Fitting an antibody to a small acidic protein

The target, a DUF2789 domain-containing protein, posed a problem of mixed chemistry. Its helices and loops set hydrophobic side chains among amides and carboxylates, so a binder had to cover nonpolar surface without leaving polar groups buried and unpaired. Every structure and outcome described here was computed, and none was measured.

Target sequence: MEQPVHPFSELFAQLGLPSDEASIRRFIAEHSPLPGDVRLEEAPFWTPAQAQLLREERIDDADWIVTIDQLNIALHTEAEDTGVSAG

Starting antibody Fv: VH: QVQLVQSGAEVKKPGSSVKVSCKASGGTLSDYLISWVRQAPGQGLEWMGGIIPIYGTTNYAQKFQGRVTITADESTSTAYMELSSLRSEDTAVYYCARQFDAIVLRYLPPSLVRVIWGQGTTVTVSS VL: QSALTQPASVSASPGQSITISCTGTSSDFGDDNLISWYQQHPGKAPKLLIFDVRMRPSGVSHRFSGSKSGNTASLTISGLQAEDEADYYCASFNLDNIQVFGTGTKVTVL

Here is the predicted structure of the unmutated complex.
Amino acid sequence: MEQPVHPFSELFAQLGLPSDEASIRRFIAEHSPLPGDVRLEEAPFWTPAQAQLLREERIDDADWIVTIDQLNIALHTEAEDTGVSAG
Amino acid sequence: QVQLVQSGAEVKKPGSSVKVSCKASGGTLSDYLISWVRQAPGQGLEWMGGIIPIYGTTNYAQKFQGRVTITADESTSTAYMELSSLRSEDTAVYYCARQFDAIVLRYLPPSLVRVIWGQGTTVTVSS
Amino acid sequence: QSALTQPASVSASPGQSITISCTGTSSDFGDDNLISWYQQHPGKAPKLLIFDVRMRPSGVSHRFSGSKSGNTASLTISGLQAEDEADYYCASFNLDNIQVFGTGTKVTVL
Repeated sequence: MEQPVHPFSELFAQLGLPSDEASIRRFIAEHSPLPGDVRLEEAPFWTPAQAQLLREERIDDADWIVTIDQLNIALHTEAEDTGVSAG
Repeated sequence: QVQLVQSGAEVKKPGSSVKVSCKASGGTLSDYLISWVRQAPGQGLEWMGGIIPIYGTTNYAQKFQGRVTITADESTSTAYMELSSLRSEDTAVYYCARQFDAIVLRYLPPSLVRVIWGQGTTVTVSS
Repeated sequence: QSALTQPASVSASPGQSITISCTGTSSDFGDDNLISWYQQHPGKAPKLLIFDVRMRPSGVSHRFSGSKSGNTASLTISGLQAEDEADYYCASFNLDNIQVFGTGTKVTVL
């Protein structure tokens, strides 16, 4: 794929969440980091419908796989970074 | 803590190729953008290309298209940049960097954003 | 792909403010593109100062601020200090993860 198929705003809209850039950033700030052993769809802050959408879109829709993986990265960022090299 | 360790300095003749490695320790490369950036002596930074290893997707700067190949080996957490048909103008320090891709970066809170750089690899091309 | 245009050098005395411009094409500054700024001291790898026009990572002084208008981004360094003497690069970053660096600006603290 040469272009992203779906931006975060489309995923958040599908989840029934505010989908503007500032709201998405706030959502990530409020819920990151998930513990490394918690899969994205298993996070406690999803409704059952939201969790099911994440499971189904990851399995059934290749167009959404990258976007869902990107959200997973964002929500696990602190769990993966144990130290920081100055950039 | 995540560190990127690059292979050692190289001296090459014009017309040959060089392959520089970039190995992650204390973390992964798989789902990050791994960029290669070079800097000739006294010159500015120049993006060469990048890869997201888990997808194998690559993009190259137009200037290097056809001469640069960027690959990754997920089993060893190592990215590679190979530059062929070397010229004296290719003398530079070559950096790898682990970044968030553009979609993730747009939405990350600032406190989580960082770019991790390798130490640089000096490649000298001389006859 | 042409580098983004920056002034070659800027100088000021300690405590003053400076602004570095970064100009590109409309495709470099498209709505979906991110604009970043990097600081580089001699012999060191670059350091990310600003991403997405104005956002500061942790550990970056509030003396650094960014803005954008049209096809021009600006980095402002207020309260200039000796350690700010370095090279500064802007970069654009599009949805295909293609980056373009600026030509670089040497900042000299007088």

Residues are numbered sequentially along each chain. Antibody residues carry VH or VL, and the rest belong to the target. Each variant was compared with the template, the best design up to that point. At the outset, VH CDR-H3 supplied most of the interface, reaching from F8 and R25 to Q70 and T77.

VH Y107R replaced a CDR-H3 ring that lay against F8, E21 and I24. Predicted affinity fell sharply, and the mutation was rejected. The complex could no longer be modelled reliably. Although E21 offered a counter-charge, a guanidinium group probably suited the hydrophobic F8 and I24 poorly.

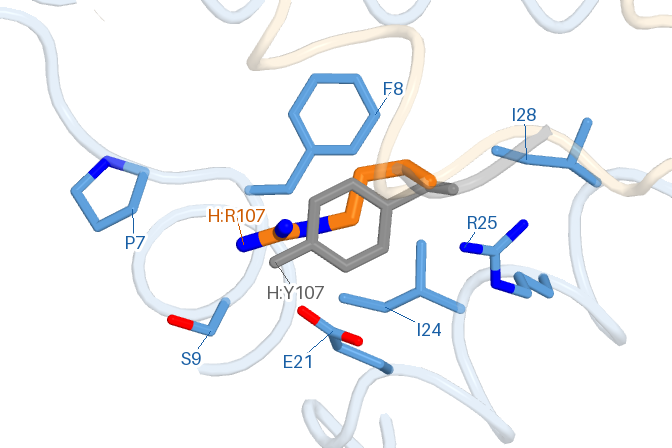
VH Y107R near F8, E21 and I24, with the old side chain gray, the new one orange and target residues blue. Throughout, dashed lines are the polar contacts of just the one model drawn; a bond that most other predictions lack is treated as absent in the text.

VH R114G removed a CDR-H3 side chain that only grazed E78 and D81. Predicted affinity held steady, and the template stayed. The pose shifted, bringing VH R98 and VH L112 into hydrogen bonds with D81 and T82, respectively. The arginine had apparently contributed little that could not be replaced.

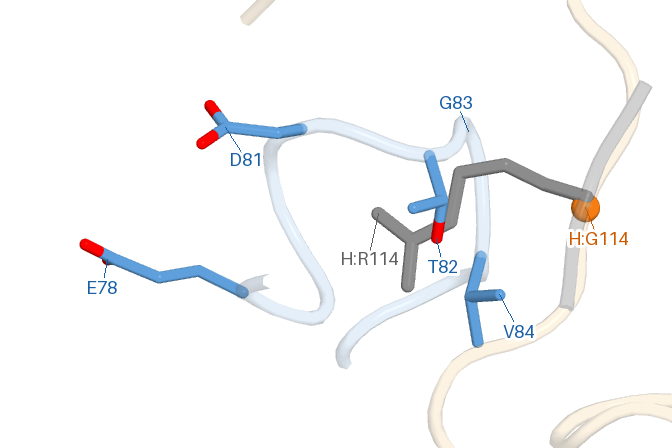
VH R114G near E78, D81, T82 and V84.

VH Y55R/VL D96H exchanged a CDR-H2 tyrosine hydrogen-bonded to D69 and a CDR-L3 aspartate at the fringe of E2 and Q3. The pair outperformed the template in silico and replaced it. In a shifted pose, VH R55 rested against V66 and VL H96 hydrogen-bonded to E2. Both mutations made the antibody less negative, which may have suited an acidic target, but neither could be credited alone.

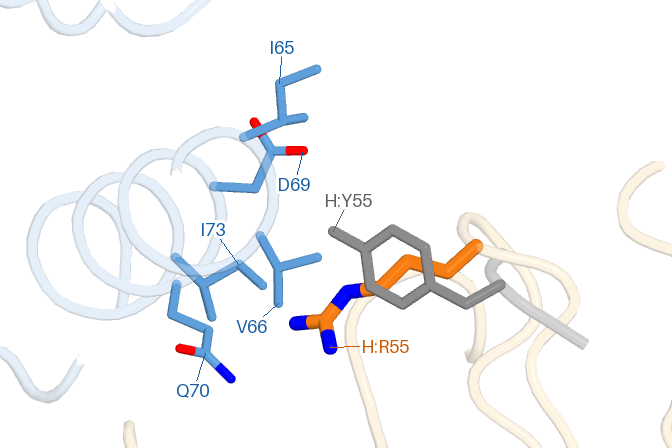
VH Y55R near V66, D69 and Q70.

VH L108A shortened a CDR-H3 leucine that covered A74 and T77. This was predicted to be very harmful and was discarded. No trustworthy arrangement of the complex emerged, suggesting that the leucine's nonpolar bulk helped seat the loop.

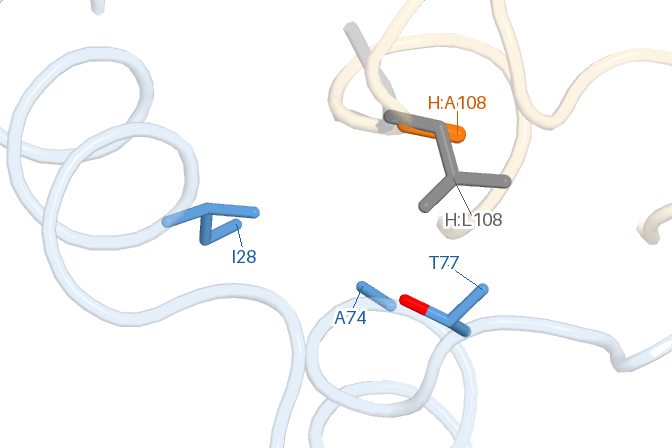
VH L108A near I28, A74 and T77.

VH Y107A/VL H96N removed the ring lying across F8, E21, I24 and R25, together with the imidazole bonded to E2. The variant was predicted to be harmless but was not adopted. VH A107 still touched F8, VL N96 kept the bond to E2, and VH L108 regained a backbone hydrogen bond to R25. The ring therefore seemed dispensable in this pairing, and the trouble with arginine may have lain in what it introduced.

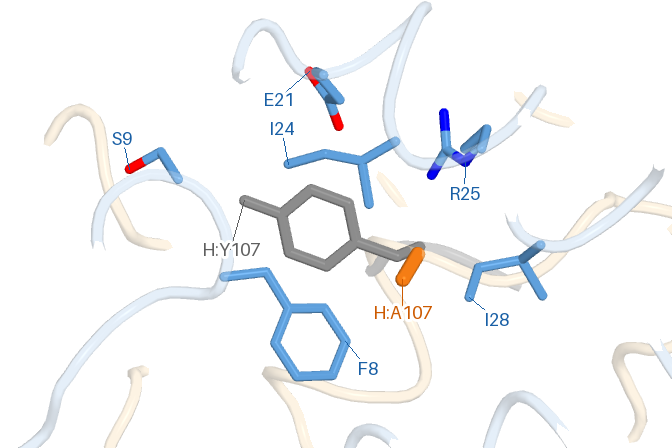
VH Y107A near F8, E21, I24 and R25.

VH I103L moved the branch point of a CDR-H3 side chain that met V5, F8 and Q70. Predicted affinity fell, so isoleucine stayed. Leucine touched T67 in place of F8, and VH D101 lost its hydrogen bond to Q70. Shape evidently mattered here even at constant size.

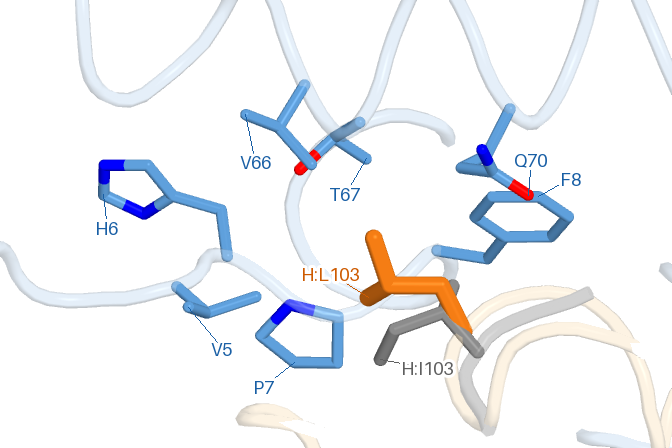
VH I103L near V5, F8, T67 and Q70.

VH R55L replaced the arginine resting on V66. It was predicted to boost binding and entered the template. Leucine settled against D69, while VH Y107 extended its reach to I28. Arginine had formed no salt bridge with D69, so a compact, neutral side chain may have covered this helix at a lower cost in desolvation.

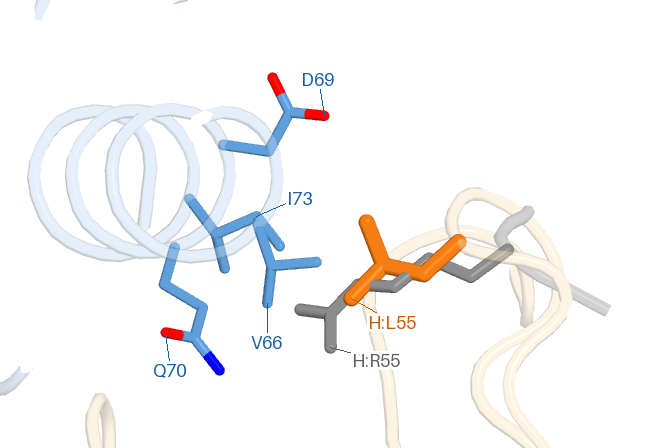
VH R55L near V66 and D69.

VH L112F enlarged a CDR-H3 residue in contact with T77, E78 and A79. The mutation was expected to hurt and was dropped. The ring kept those neighbors and added S32, but VH Y107 drew away from R25 and I28. The extra bulk probably disturbed the fit elsewhere along the loop.

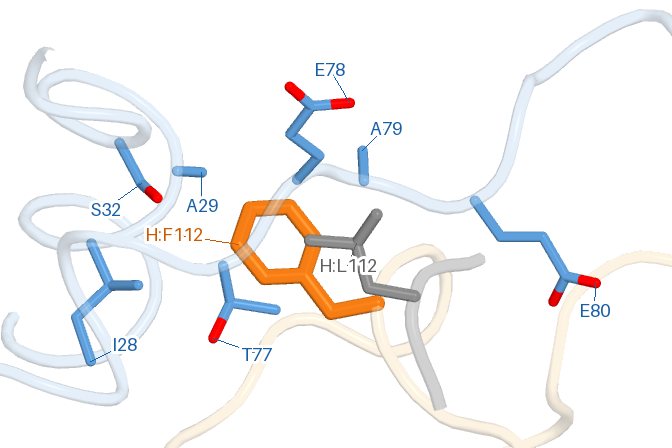
VH L112F near S32, T77, E78 and A79.

VH I103Q put an amide where isoleucine touched F8 and Q70. Predicted affinity rose greatly, and this variant became the template. Glutamine hydrogen-bonded to the backbone of H6 and F8 and to Q70, while lying against P7, F8 and Q70. An amide both donates and accepts hydrogen bonds, so it probably satisfied polar groups that a hydrocarbon could only cover.

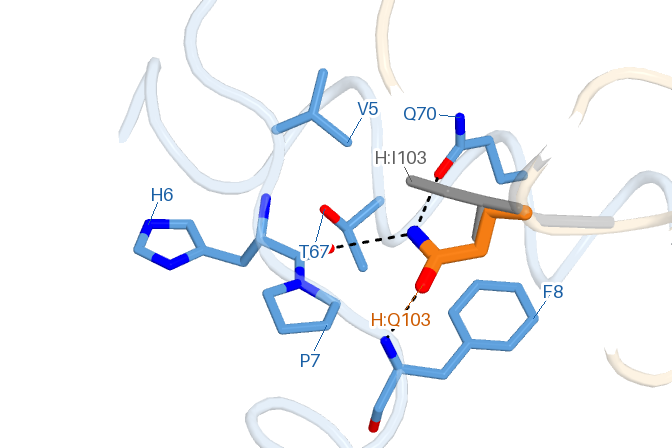
VH I103Q near H6, P7, F8 and Q70.

VL H96E replaced a histidine that touched E2 and V5 and bonded to the backbone of Q3. Predicted affinity was essentially unchanged, and histidine was retained. Glutamate merely brushed P4 and V5, suggesting that this template depended little on contacts with the target's N-terminus.

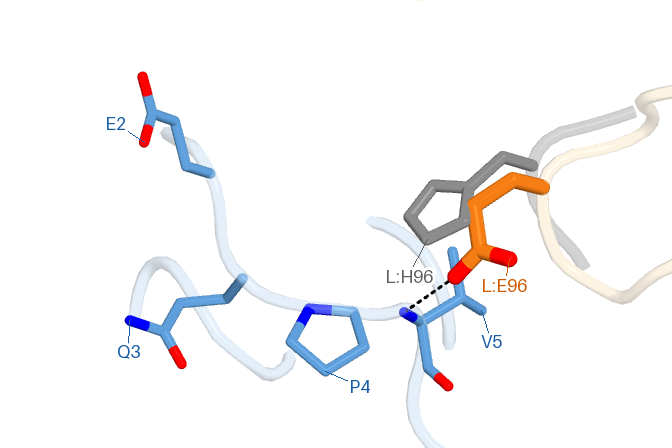
VL H96E near E2, Q3, P4 and V5.

VH D31N/Y32F altered two CDR-H1 residues, an aspartate against I73 and a tyrosine hydrogen-bonded to E80. The pair was expected neither to help nor to hurt and was set aside. Asparagine preserved the I73 contact, while phenylalanine, lacking the hydroxyl, hardly reached E80. Neither the charge nor that bond appeared essential.

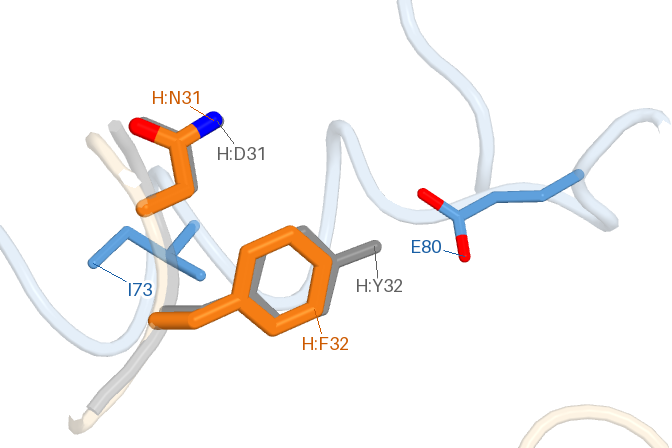
VH D31N/Y32F near I73 and E80.

VH Y32F/L55D removed the same hydroxyl from E80 and replaced the leucine lying on D69. This variant underperformed in silico and was rejected. The E80 bond was again lost, and VH D55 placed a carboxylate close to D69. Since VH Y32F had been tolerated in another pairing, repulsion was the likelier cause, though it was not tested alone.

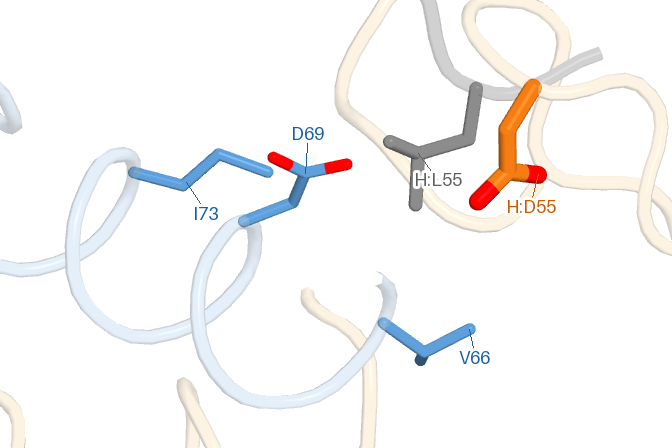
VH L55D near V66, D69 and I73.

VH Y107H substituted a smaller ring for the tyrosine, which now spanned F8, E21, I24, R25 and I28. It was predicted to diminish binding severely, and tyrosine stayed. As with arginine, the modelling yielded no dependable complex. Given the tolerance of alanine, a polar, potentially charged group on this patch seemed more costly than lost bulk.

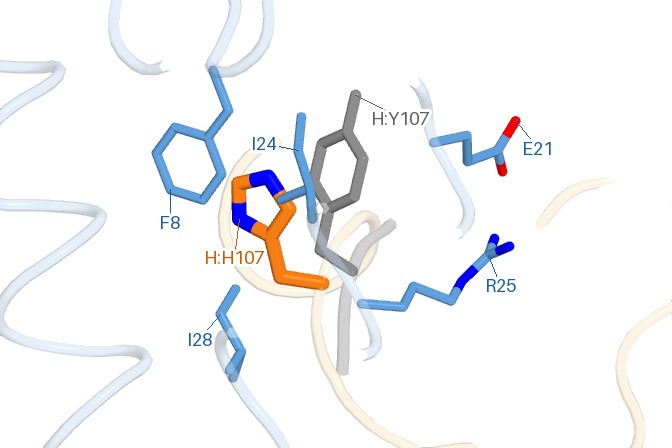
VH Y107H, laid onto the earlier design's pose, near F8, E21, I24, R25 and I28.

VH I54R changed a CDR-H2 residue that only skimmed I73. It was predicted to be neutral and was not kept. Arginine found no lasting partner, so its charge probably remained in solvent.

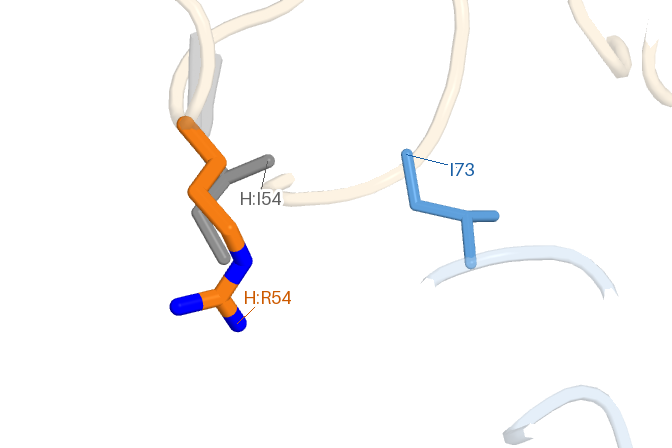
VH I54R near I73.

VH Q103D replaced the amide bonded to H6, F8 and Q70 with a shorter carboxylate. Predicted affinity dropped steeply, and glutamine remained. Aspartate kept only the P7 contact, the pose shifted, and VH R98 lost its salt bridge to E80. With less reach and no side-chain donor, aspartate presumably could not sustain the hydrogen-bond network.

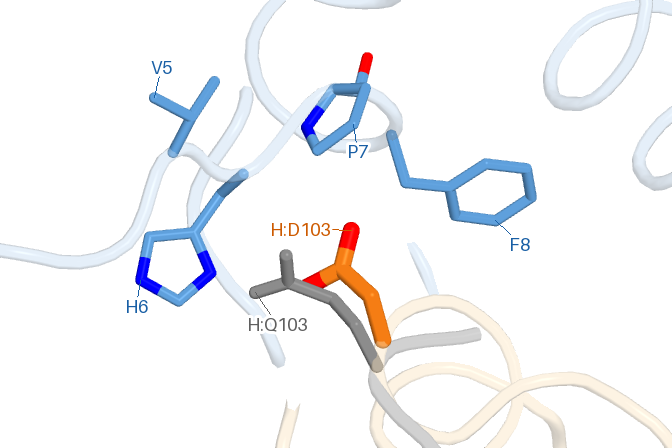
VH Q103D near V5, H6, P7 and F8, with the old binder laid onto the new pose.

VH D101E lengthened a CDR-H3 carboxylate hydrogen-bonded to Q70. The change was predicted to be harmless, and the template stood. Glutamate made the same bond, so the site apparently accommodated either length.

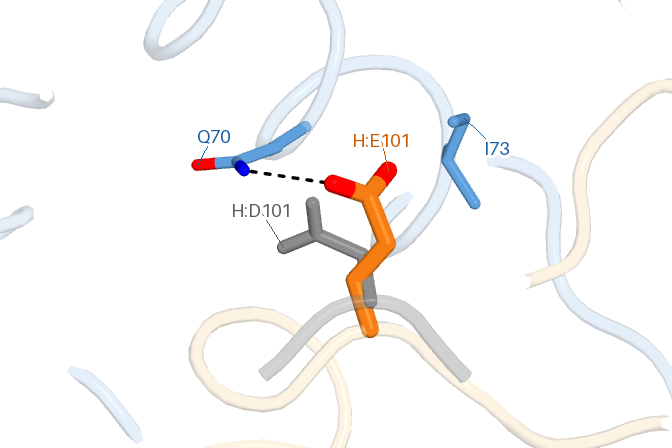
VH D101E near Q70 and I73.

VH D101E/R106S combined that mutation with replacement of a CDR-H3 arginine that shared a backbone hydrogen bond with R25. The variant underperformed in silico and was discarded. Both hydrogen bonds survived, but VH L55 left D69 and VH Q103 fitted less closely against Q70. Because VH D101E alone had been neutral, VH R106S was implicated. Its own contacts did not explain why, although losing a positive charge beside an acidic protein may have contributed.

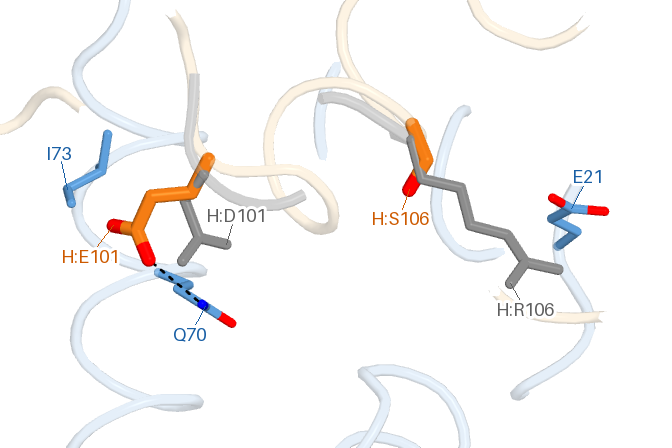
VH D101E/R106S near E21, Q70 and I73.

The best design carried VH Y55L/I103Q and VL D96H. It far outperformed the starting antibody in silico, and its interface was modelled with confidence.

Final sequence: VH: QVQLVQSGAEVKKPGSSVKVSCKASGGTLSDYLISWVRQAPGQGLEWMGGIIPILGTTNYAQKFQGRVTITADESTSTAYMELSSLRSEDTAVYYCARQFDAQVLRYLPPSLVRVIWGQGTTVTVSS VL: QSALTQPASVSASPGQSITISCTGTSSDFGDDNLISWYQQHPGKAPKLLIFDVRMRPSGVSHRFSGSKSGNTASLTISGLQAEDEADYYCASFNLHNIQVFGTGTKVTVL

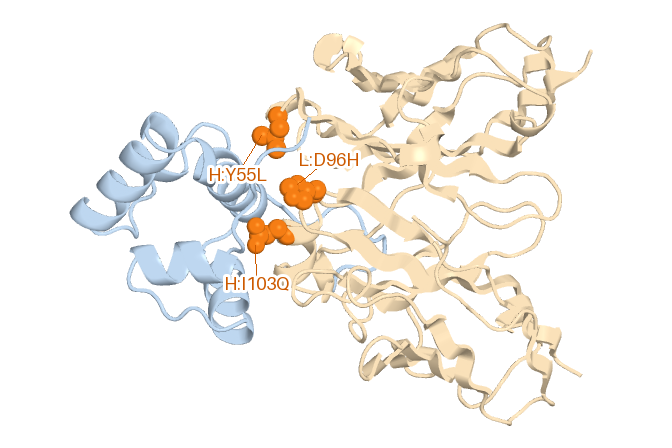
The final complex, with the target pale blue, the binder pale orange and side chains that differ from the start as orange spheres.

The predictions favored an interface carried by CDR-H3. Above all, they favored glutamine at VH 103, where a long, neutral amide linked Q70 to the backbone of H6 and F8. Around it they preferred leucine at VH 108 and VH 112 near T77, leucine at VH 55 over D69, and arginine rather than serine at VH 106. Tyrosine at VH 107 suited the patch of F8, I24 and I28, although alanine was tolerated in one pairing, and either acidic residue at VH 101 served Q70. The peripheral positions VH 31, 32, 54 and 114 and VL 96 appeared more permissive. The changes to avoid were arginine or histidine at VH 107, aspartate or leucine at VH 103, truncation of VH 108, added bulk at VH 112 and, probably, a negative charge facing D69.